The target is an SCP2 domain-containing protein. Its site is a largely helical surface rich in methionine, with exposed hydrophobic side chains in the middle and polar and charged ones at the rim. All structures and binding effects described here are computed, and none has been measured.

Target sequence: MAVFLTDEWFEQVEKMGQEAGELNLPPALANMIVNLKVSDAEQDIEANFANGLLHRGLNDAATTTLLLDRSILQSIITDFDTNEIMGAFMGGKIRVEGDMSQLMAVQTARPSTEQKELYSRIKSMTTMA

Starting minibinder, 80 residues: SYFSKKQRRFAQYAYRQLAKTGDHEVRRRFLRTLSVEDLELLVHFLMEKHVEEGGDPEVAEFIKVAFKVYKEALEEEEAQ

This is the structural model for those sequences.
């Protein structure tokens, strides 16, 4: 159990990703590199999504940065619902800096069985503060 | 820009077809004639337009219907 978006949580996500092995990501997700600036009540968190996993910190290879609050990111990670992501975008709850193409690429993605299983385990391990 | 001249002309044409009517079923029938590739292009164009125009309700409505038809078309391709 780790508190969402803490260093311990990111370490556990990394470990679980390594233990899961091959995720069989669709090309859109396998090639995706997106920075995240996450608004949190205590401090803003910098993260990046790459290789199907969230990592702490910004990735210089990314051309897209998404700005969203903690609750939106939590919802995306637990459900990975493209309709919810599109709704958040249209409602201004997800803002895009840089290239829109990566947000559009998420809309074409189909989570693999392996990815769904991994995210279910991540959800089970995650404590909200 | 992201879109080629040909892609932009198509997306602008498609936008006009959606705007010609207020009838949801007429919009759906038009969108159902488009390939998955063209629907994807159209949805991307509408998302950029949404940002450019500050959340115009008409653009938001077009995103809703186009995205729904796009997801249906994707599911239909996978079922085959």
């Amino acid at each position: 159990m780790a508190v969402f978006l803490t260093d311990e949580w990111f370490e556990q996500v990394e470990k679980m990703g390594q233990e899961a092995g091959e995720l069989n990501l669709p090309p859109a997700l396998a090639n995706m590199i997106v920075n995240l600036k996450v608004s949190d009540a205590e401090q803003d968190i910098e993260a990046n999504f790459a290789n199907g996993l969230l990592h702490r910190g910004l990735n210089d290879a990314a051309t897209t940065t998404l700005l969203l609050d903690r609750s939106i990111l939590q919802s995306i990670i637990t459900d990975f619902d493209t309709n919810e992501i599109m709704g958040a975008f249209m409602g201004g709850k997800i803002r895009v800096e840089g290239d829109m193409s990566q947000l559009m690429a998420v809309q074409t993605a189909r989570p693999s069985t392996e990815q769904k299983e991994l995210y279910s385990r991540i959800k089970s391990m995650t404590t909200m503060a | 820009s992201y879109f080629s001249k040909k892609q932009r002309r198509f997306a602008q044409y498609a936008y006009r077809q959606l705007a010609k009517t207020g009838d949801h079923e007429v919009r759906r029938r038009f969108l159902r004639t488009l390939s998955v590739e063209d629907l994807e292009l159209l949805v991307h164009f509408l998302m950029e337009k949404h940002v450019e125009e500050g959340g115009d309700p008409e653009v938001a409505e077009f995103i809703k219907v186009a995205f729904k038809v796009y997801k249906e078309a994707l599911e239909e391709e996978e079922a085959q």

The binder meets the site with helices 3 and 4. On helix 3, Met47 lies against target Met86, Phe89 and Leu103, while Glu40, Val43 and His44 gather around target Met104. On helix 4, Ile63 and Phe67 share target Met86, and Glu78 forms a salt bridge with target Arg110. Each round mutates the baseline, meaning the best design so far.

Round 1 assesses M47F+K71S, whose predicted binding is far weaker than that of the baseline. Binder Met47 fits among hydrophobic side chains and Lys71 hydrogen-bonds to target Thr82, but the variant cannot be placed reliably. A rigid ring may suit this space less well than flexible methionine, although the two mutations are not separated.

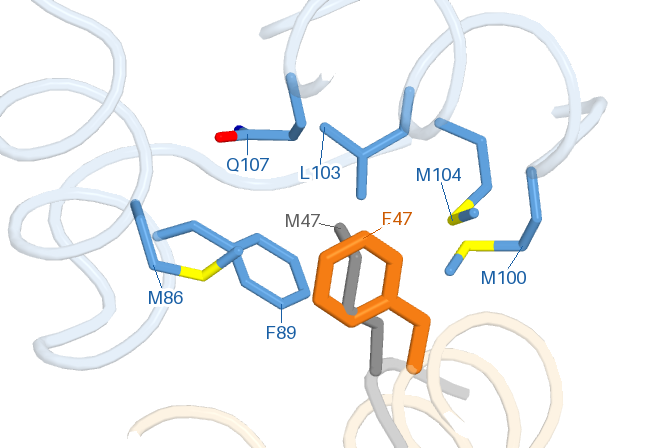
M47F is shown near target Met86, Phe89 and Leu103, with the old side chain gray, the new one orange and target residues blue. Only one of the repeated predictions is pictured each time, with dashes for its possible hydrogen bonds; the text counts only contacts that most of the models share.

In round 2, predicted binding under E40D+M47R is severely impaired. No dependable binding mode emerges. Aspartate shortens the binder side chain that reaches target Met104, and arginine brings a charge into the hydrophobic centre, where shedding its water is probably costly.

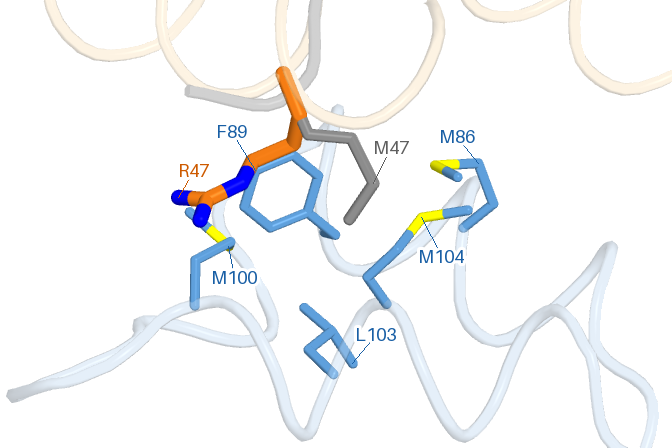
M47R is overlaid on the baseline pose among target Met86, Phe89 and Leu103.

Modelled binding after M47R+K64I, in round 3, is far worse than that of the baseline. Binder Lys64 originally rests on target Met90, and the variant again lacks a well-defined position. Arg47 is common to this loss and the previous one, which makes it the likelier cause.

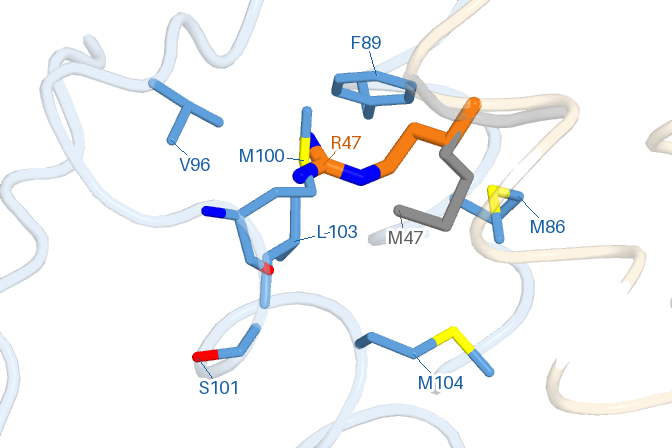
M47R is superposed on the baseline pose near target Phe89, Val96 and Met100.

In the presence of I63R+K64E, in round 4, computed binding appears diminished. Binder Arg63 keeps the isoleucine's contacts with target Met86 and Met90 and adds hydrogen bonds to Asn83 and Gln107, but binder Glu64 lets go of Met90. The binder also shifts, drawing its Val43 off target Met104 and its Met47 off target Leu103. The new hydrogen bonds apparently do not repay the lost packing.

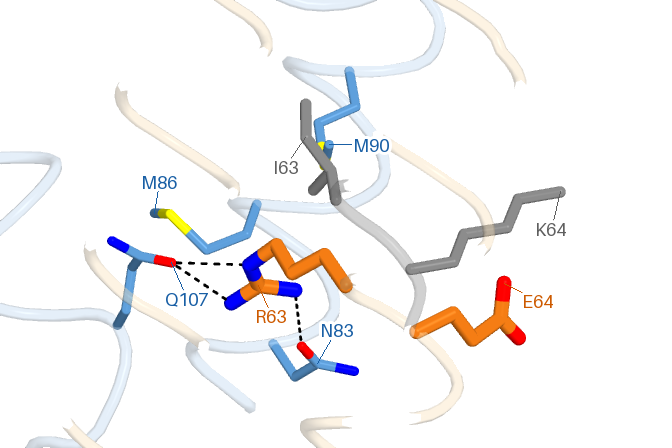
I63R+K64E is shown with target Asn83, Met86, Met90 and Gln107.

Round 5 examines E40I+Y70N, and binding is predicted to be much weaker than the baseline's. Binder Glu40 and Tyr70 originally touch target Met104 and Thr108, respectively. Asparagine may be too short to stand in for the ring, but the variant's placement is too uncertain to tell.

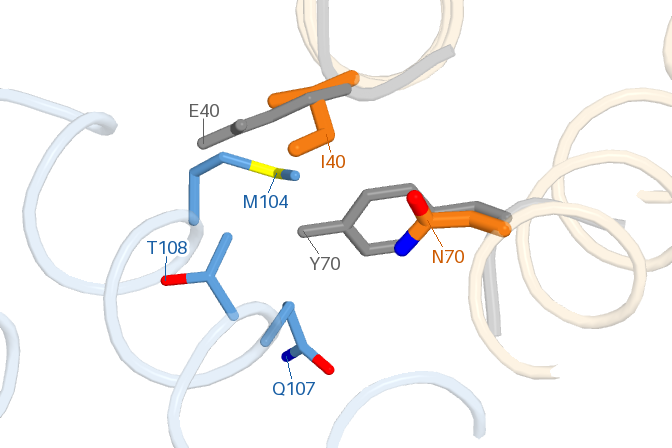
E40I+Y70N is laid onto the baseline pose beside target Met104, Gln107 and Thr108.

Under E40P+V51A, in round 6, modelled binding is greatly impaired. No credible complex results. Proline lacks a backbone amide hydrogen and could disturb helix 3 near target Met104, while alanine removes carbon atoms that binder Val51 sets against target Phe89.

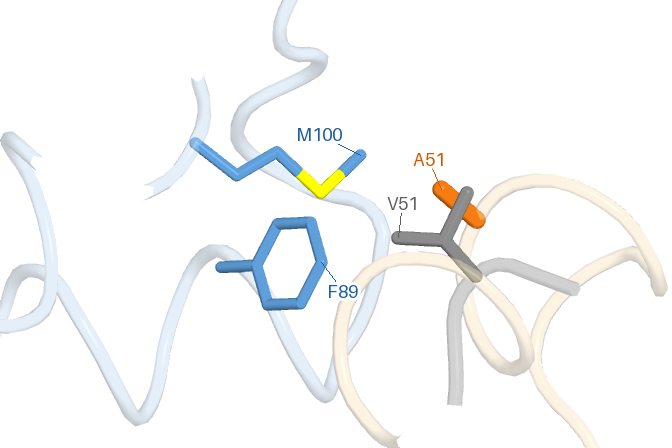
V51A is shown beside target Phe89 and Met100.

In round 7, predicted binding after V43L+H50M is much worse than that of the baseline. Binder Leu43 still touches target Met104. Binder Met50 retains target Phe89 but loses the histidine's packing and backbone hydrogen bond with Met90. Binder His44 and Glu48 also leave target Met104 and Met100, suggesting a poorer fit along helix 3.

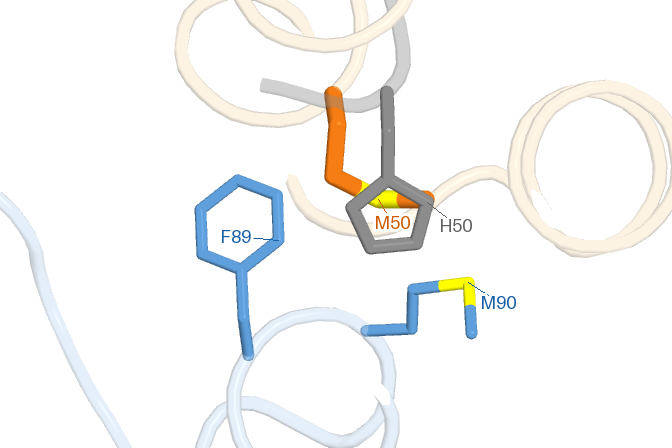
H50M is shown with target Phe89 and Met90.

With V43L+K71S present in round 8, computed binding appears sharply diminished. The variant has no trustworthy pose. Leucine may be too bulky beside target Met104, and serine is probably too short to keep the lysine's hydrogen bond to target Thr82. Both mutations occur in earlier losses, so neither can be singled out.

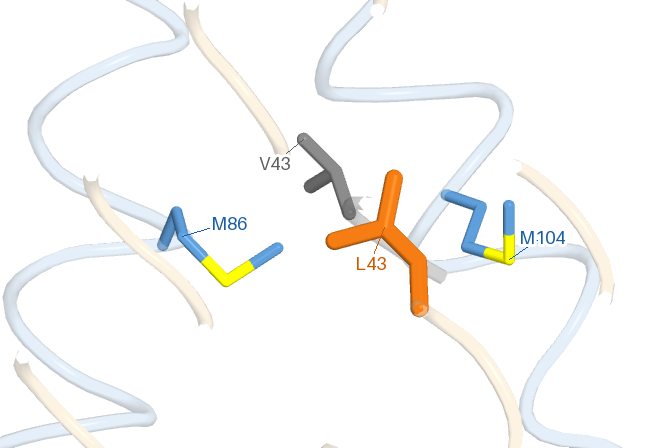
V43L is shown near target Met86 and Met104.

The variant in round 9 is H50L+A60F, with expected binding far weaker than the baseline's. Binder His50 engages target Phe89 and Met90, whereas Ala60 only grazes Met90. Removing one ring and adding another nearby could spoil the fit around that methionine, though no reliable structure is available to confirm this.

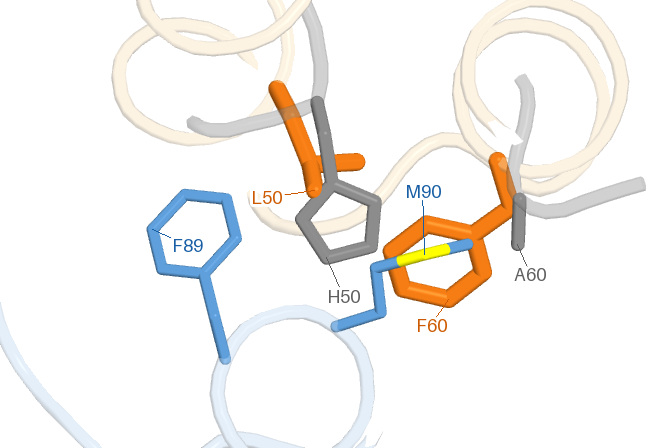
H50L+A60F is shown beside target Phe89 and Met90.

In round 10, predicted binding under H50F+A60R is improved. Binder Phe50 gives up the backbone hydrogen bond but still covers target Phe89 and Met90, and Arg60 now lies against Met90. Binder His44 also reaches target Ser101, and Lys71 bonds to the backbone of target Gln107. Given the losses with methionine and leucine, position 50 may prefer a flat ring, although Arg60 could share the credit. Both mutations enter the baseline.

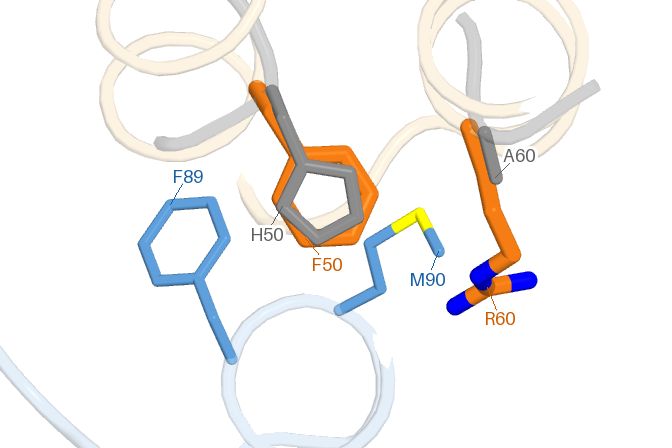
H50F+A60R is shown beside target Phe89 and Met90.

Modelled binding after H44W+Y70N, in round 11, is far worse than that of the new baseline. Binder His44 sits against target Met100, Ser101 and Met104, where tryptophan may not fit, and Asn70 again removes the ring next to target Thr108. The variant's own contacts cannot be established.

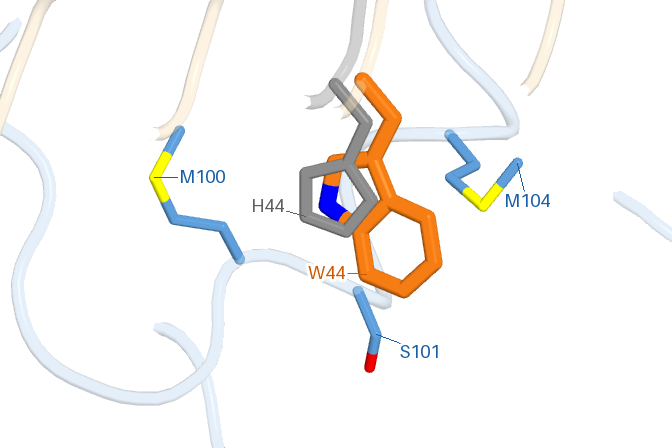
H44W is shown with target Met100, Ser101 and Met104.

In the presence of E48A+F67G, in round 12, computed binding appears greatly diminished. No convincing arrangement is found. The mutations strip away the binder side chains that meet target Met100 (Glu48) and target Asn83, Met86 and Gln107 (Phe67). Glycine probably leaves a gap and may also loosen helix 4.

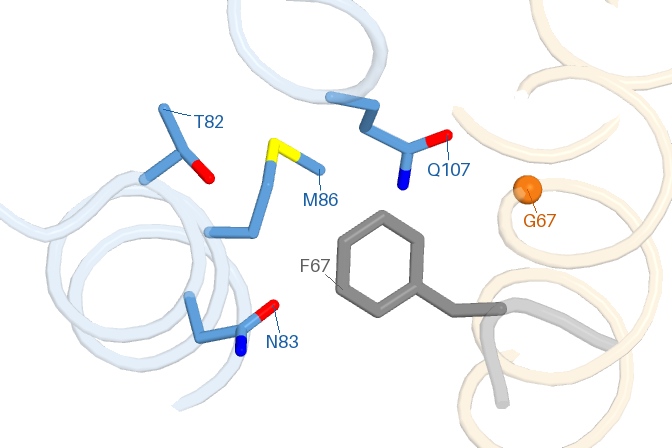
F67G is shown near target Thr82, Asn83, Met86 and Gln107.

Round 13 assesses E40H+V43T, whose predicted binding is far stronger than that of the baseline. Binder His40 rests on target Met104, which Glu40 only skims in this baseline, and Thr43 keeps the valine's contact there. Elsewhere, binder Tyr2 settles against target Asp99 and hydrogen-bonds to the backbone of Gly98 and Asp99. This added anchor may outweigh the contacts lost between binder His44, Tyr70 and Lys71 and target Met100, Thr108 and Thr82, respectively. Both mutations are carried forward, with their separate contributions unknown.

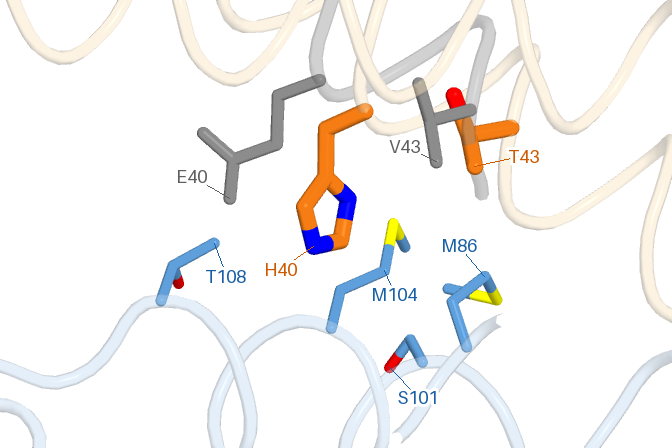
E40H+V43T is shown with target Met86, Ser101, Met104 and Thr108.

Under T43V+H44E, in round 14, modelled binding is severely impaired. The restored binder Val43 still touches target Met104. Binder Glu44 keeps the contact with target Ser101 but puts a negative charge near Asp99, and binder Tyr2 loses its hold on that target loop. Repulsion is a plausible cause, though the reversion may contribute.

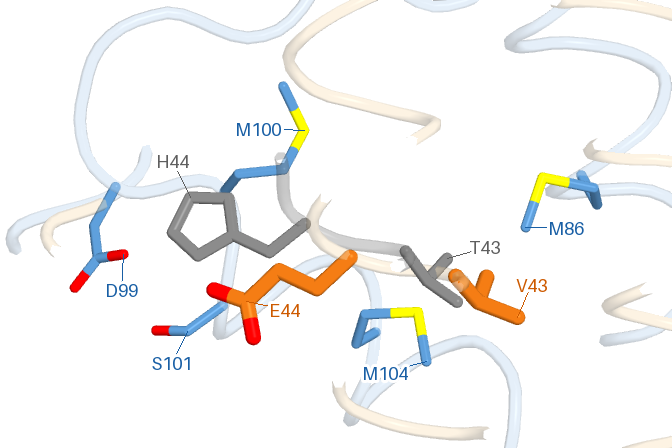
T43V+H44E is shown near target Asp99, Ser101 and Met104.

In round 15, predicted binding after K64A+K71Q is on par with that of the baseline. The binder lysines lean on target Met90 and Thr108, respectively, and their replacements make only glancing contact. These lysine contacts therefore seem to contribute little in this design. The baseline stays unchanged.

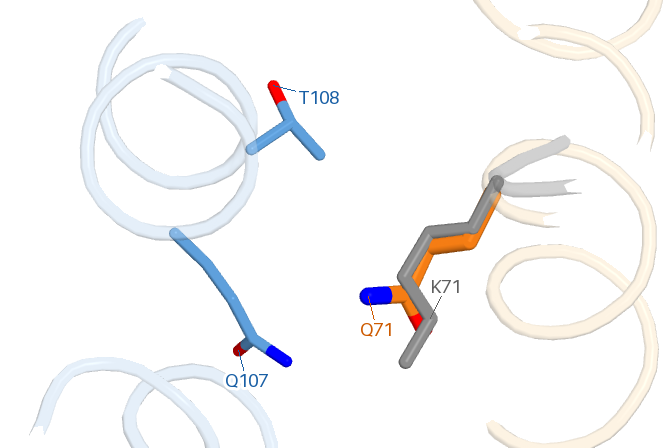
K71Q is shown beside target Gln107 and Thr108.

With Y2F+Y70I present in round 16, computed binding appears much diminished. Binder Phe2 still lies on target Asp99 but, lacking the hydroxyl, loses the backbone hydrogen bonds. Binder Ile70 and His40 gain contact with target Thr108 as Phe67 and Lys71 lose it, and Ile63 leaves target Met86. Both the missing hydroxyl and the repacking of helix 4 may matter.

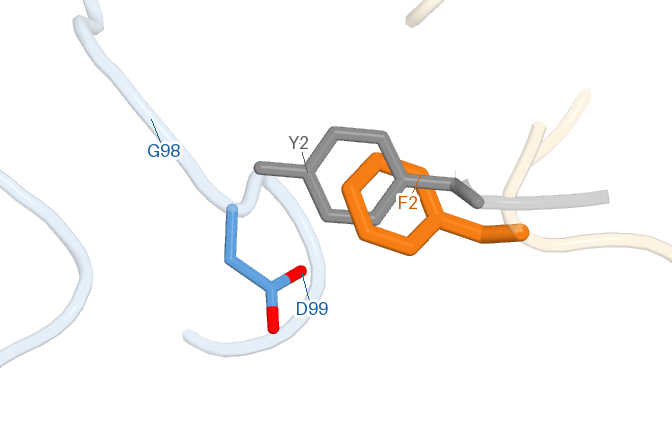
Y2F is shown with target Gly98 and Asp99.

Round 17 examines H40R+E75F, and binding is predicted to be weaker than the baseline's. Binder Arg40 only brushes target Met104, where histidine packs, while Phe75 turns a marginal contact with target Arg110 into a fuller one. The gain at the rim apparently fails to offset the loss at Met104.

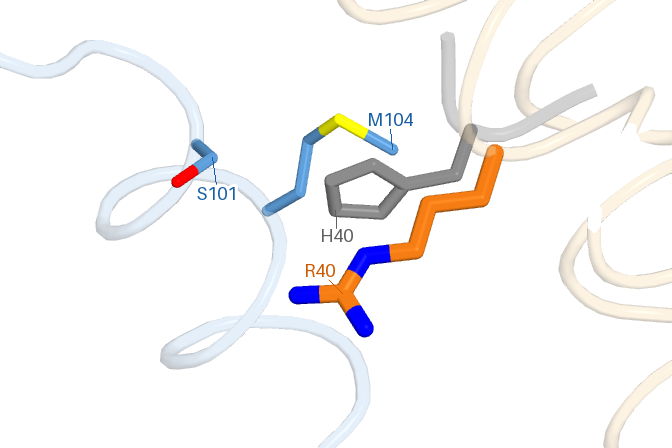
H40R is shown near target Ser101 and Met104.

In round 18, modelled binding under H44V+F67M is greatly impaired. Binder Val44 adds target Met104 to its Ser101 contact, but Met67 retains only target Met104 and Gln107, losing the ring's reach to Met86 and Thr108. Binder Tyr2 also detaches from the target loop. New contacts from binder Tyr70 and Lys71 do not seem to compensate.

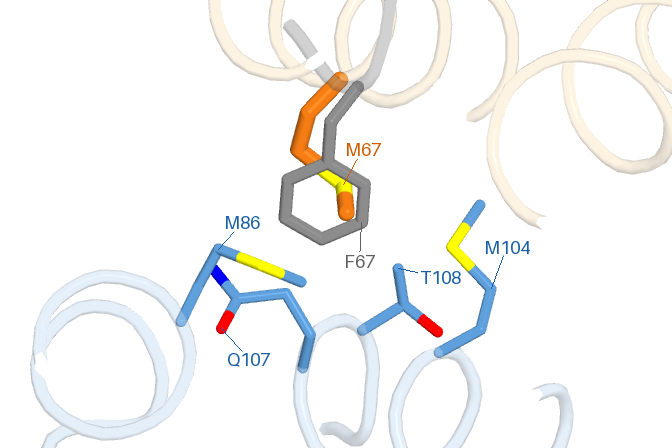
F67M is shown among target Met86, Met104, Gln107 and Thr108.

Predicted binding after V51M+L74N, in round 19, is far worse than that of the baseline. Binder Met51 keeps target Phe89 and Met100 and extends to Val96, whereas Asn74 largely gives up the leucine's contact with target Thr108. Despite some gains elsewhere, binder Phe67 loses target Met104 and Thr108, and Lys71 also leaves Thr108. Poorer seating of helix 4 may explain the decline.

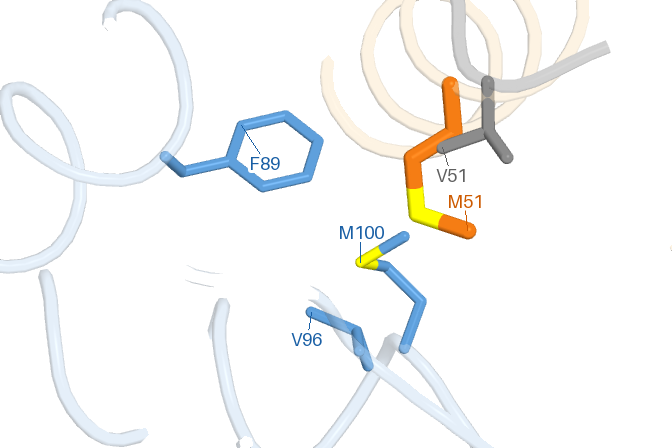
V51M is shown with target Phe89, Val96 and Met100.

The best design overall is the round 13 variant, which carries E40H+V43T+H50F+A60R. It is predicted to bind far better than the starting design, and its interface is modelled with confidence.

Final sequence: SYFSKKQRRFAQYAYRQLAKTGDHEVRRRFLRTLSVEDLHLLTHFLMEKFVEEGGDPEVREFIKVAFKVYKEALEEEEAQ

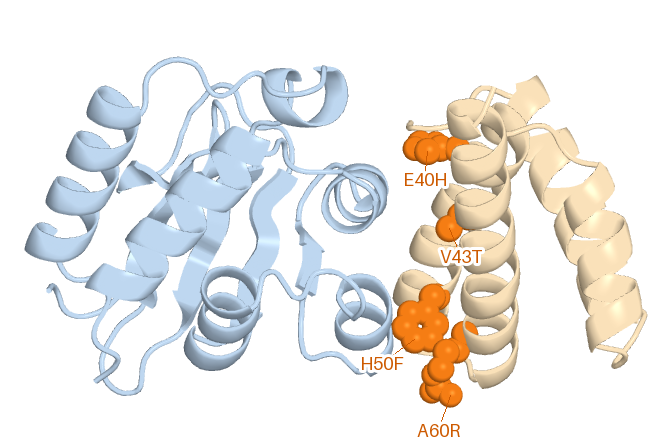
The whole final complex is shown with the target pale blue, the binder pale orange and the side chains changed by E40H+V43T+H50F+A60R as orange spheres.

The predictions favor a binder that closely covers the target's Met86, Phe89, Met90, Met100, Leu103 and Met104. At the centre, this means a flexible hydrophobic methionine at binder position 47 and a broad aromatic ring at 67, supported by aliphatic Val51, Ile63 and Leu74. Around target Met90, the favored binder pair is an aromatic Phe50 with a long-chained Arg60, and around target Met104 it is His40 with a compact Thr43. At the rim, binder Tyr2 offers a hydroxyl to the backbone of target Gly98 and Asp99, His44 sits beside target Ser101, and Glu78, which is never mutated, pairs with target Arg110. Binder positions 64 and 71 tolerate alanine and glutamine in the final design.

Because mutations come in pairs, the cautions for single positions are inferences. The predictions disfavor a charge or a rigid ring at binder position 47, leucine at 43, a negative charge at 44 near target Asp99, removal of the hydroxyl at 2, and loss of the rings at 50, 67 or 70. They also disfavor extra hydrogen bonds or outlying contacts that come at the expense of packing on the target's methionines.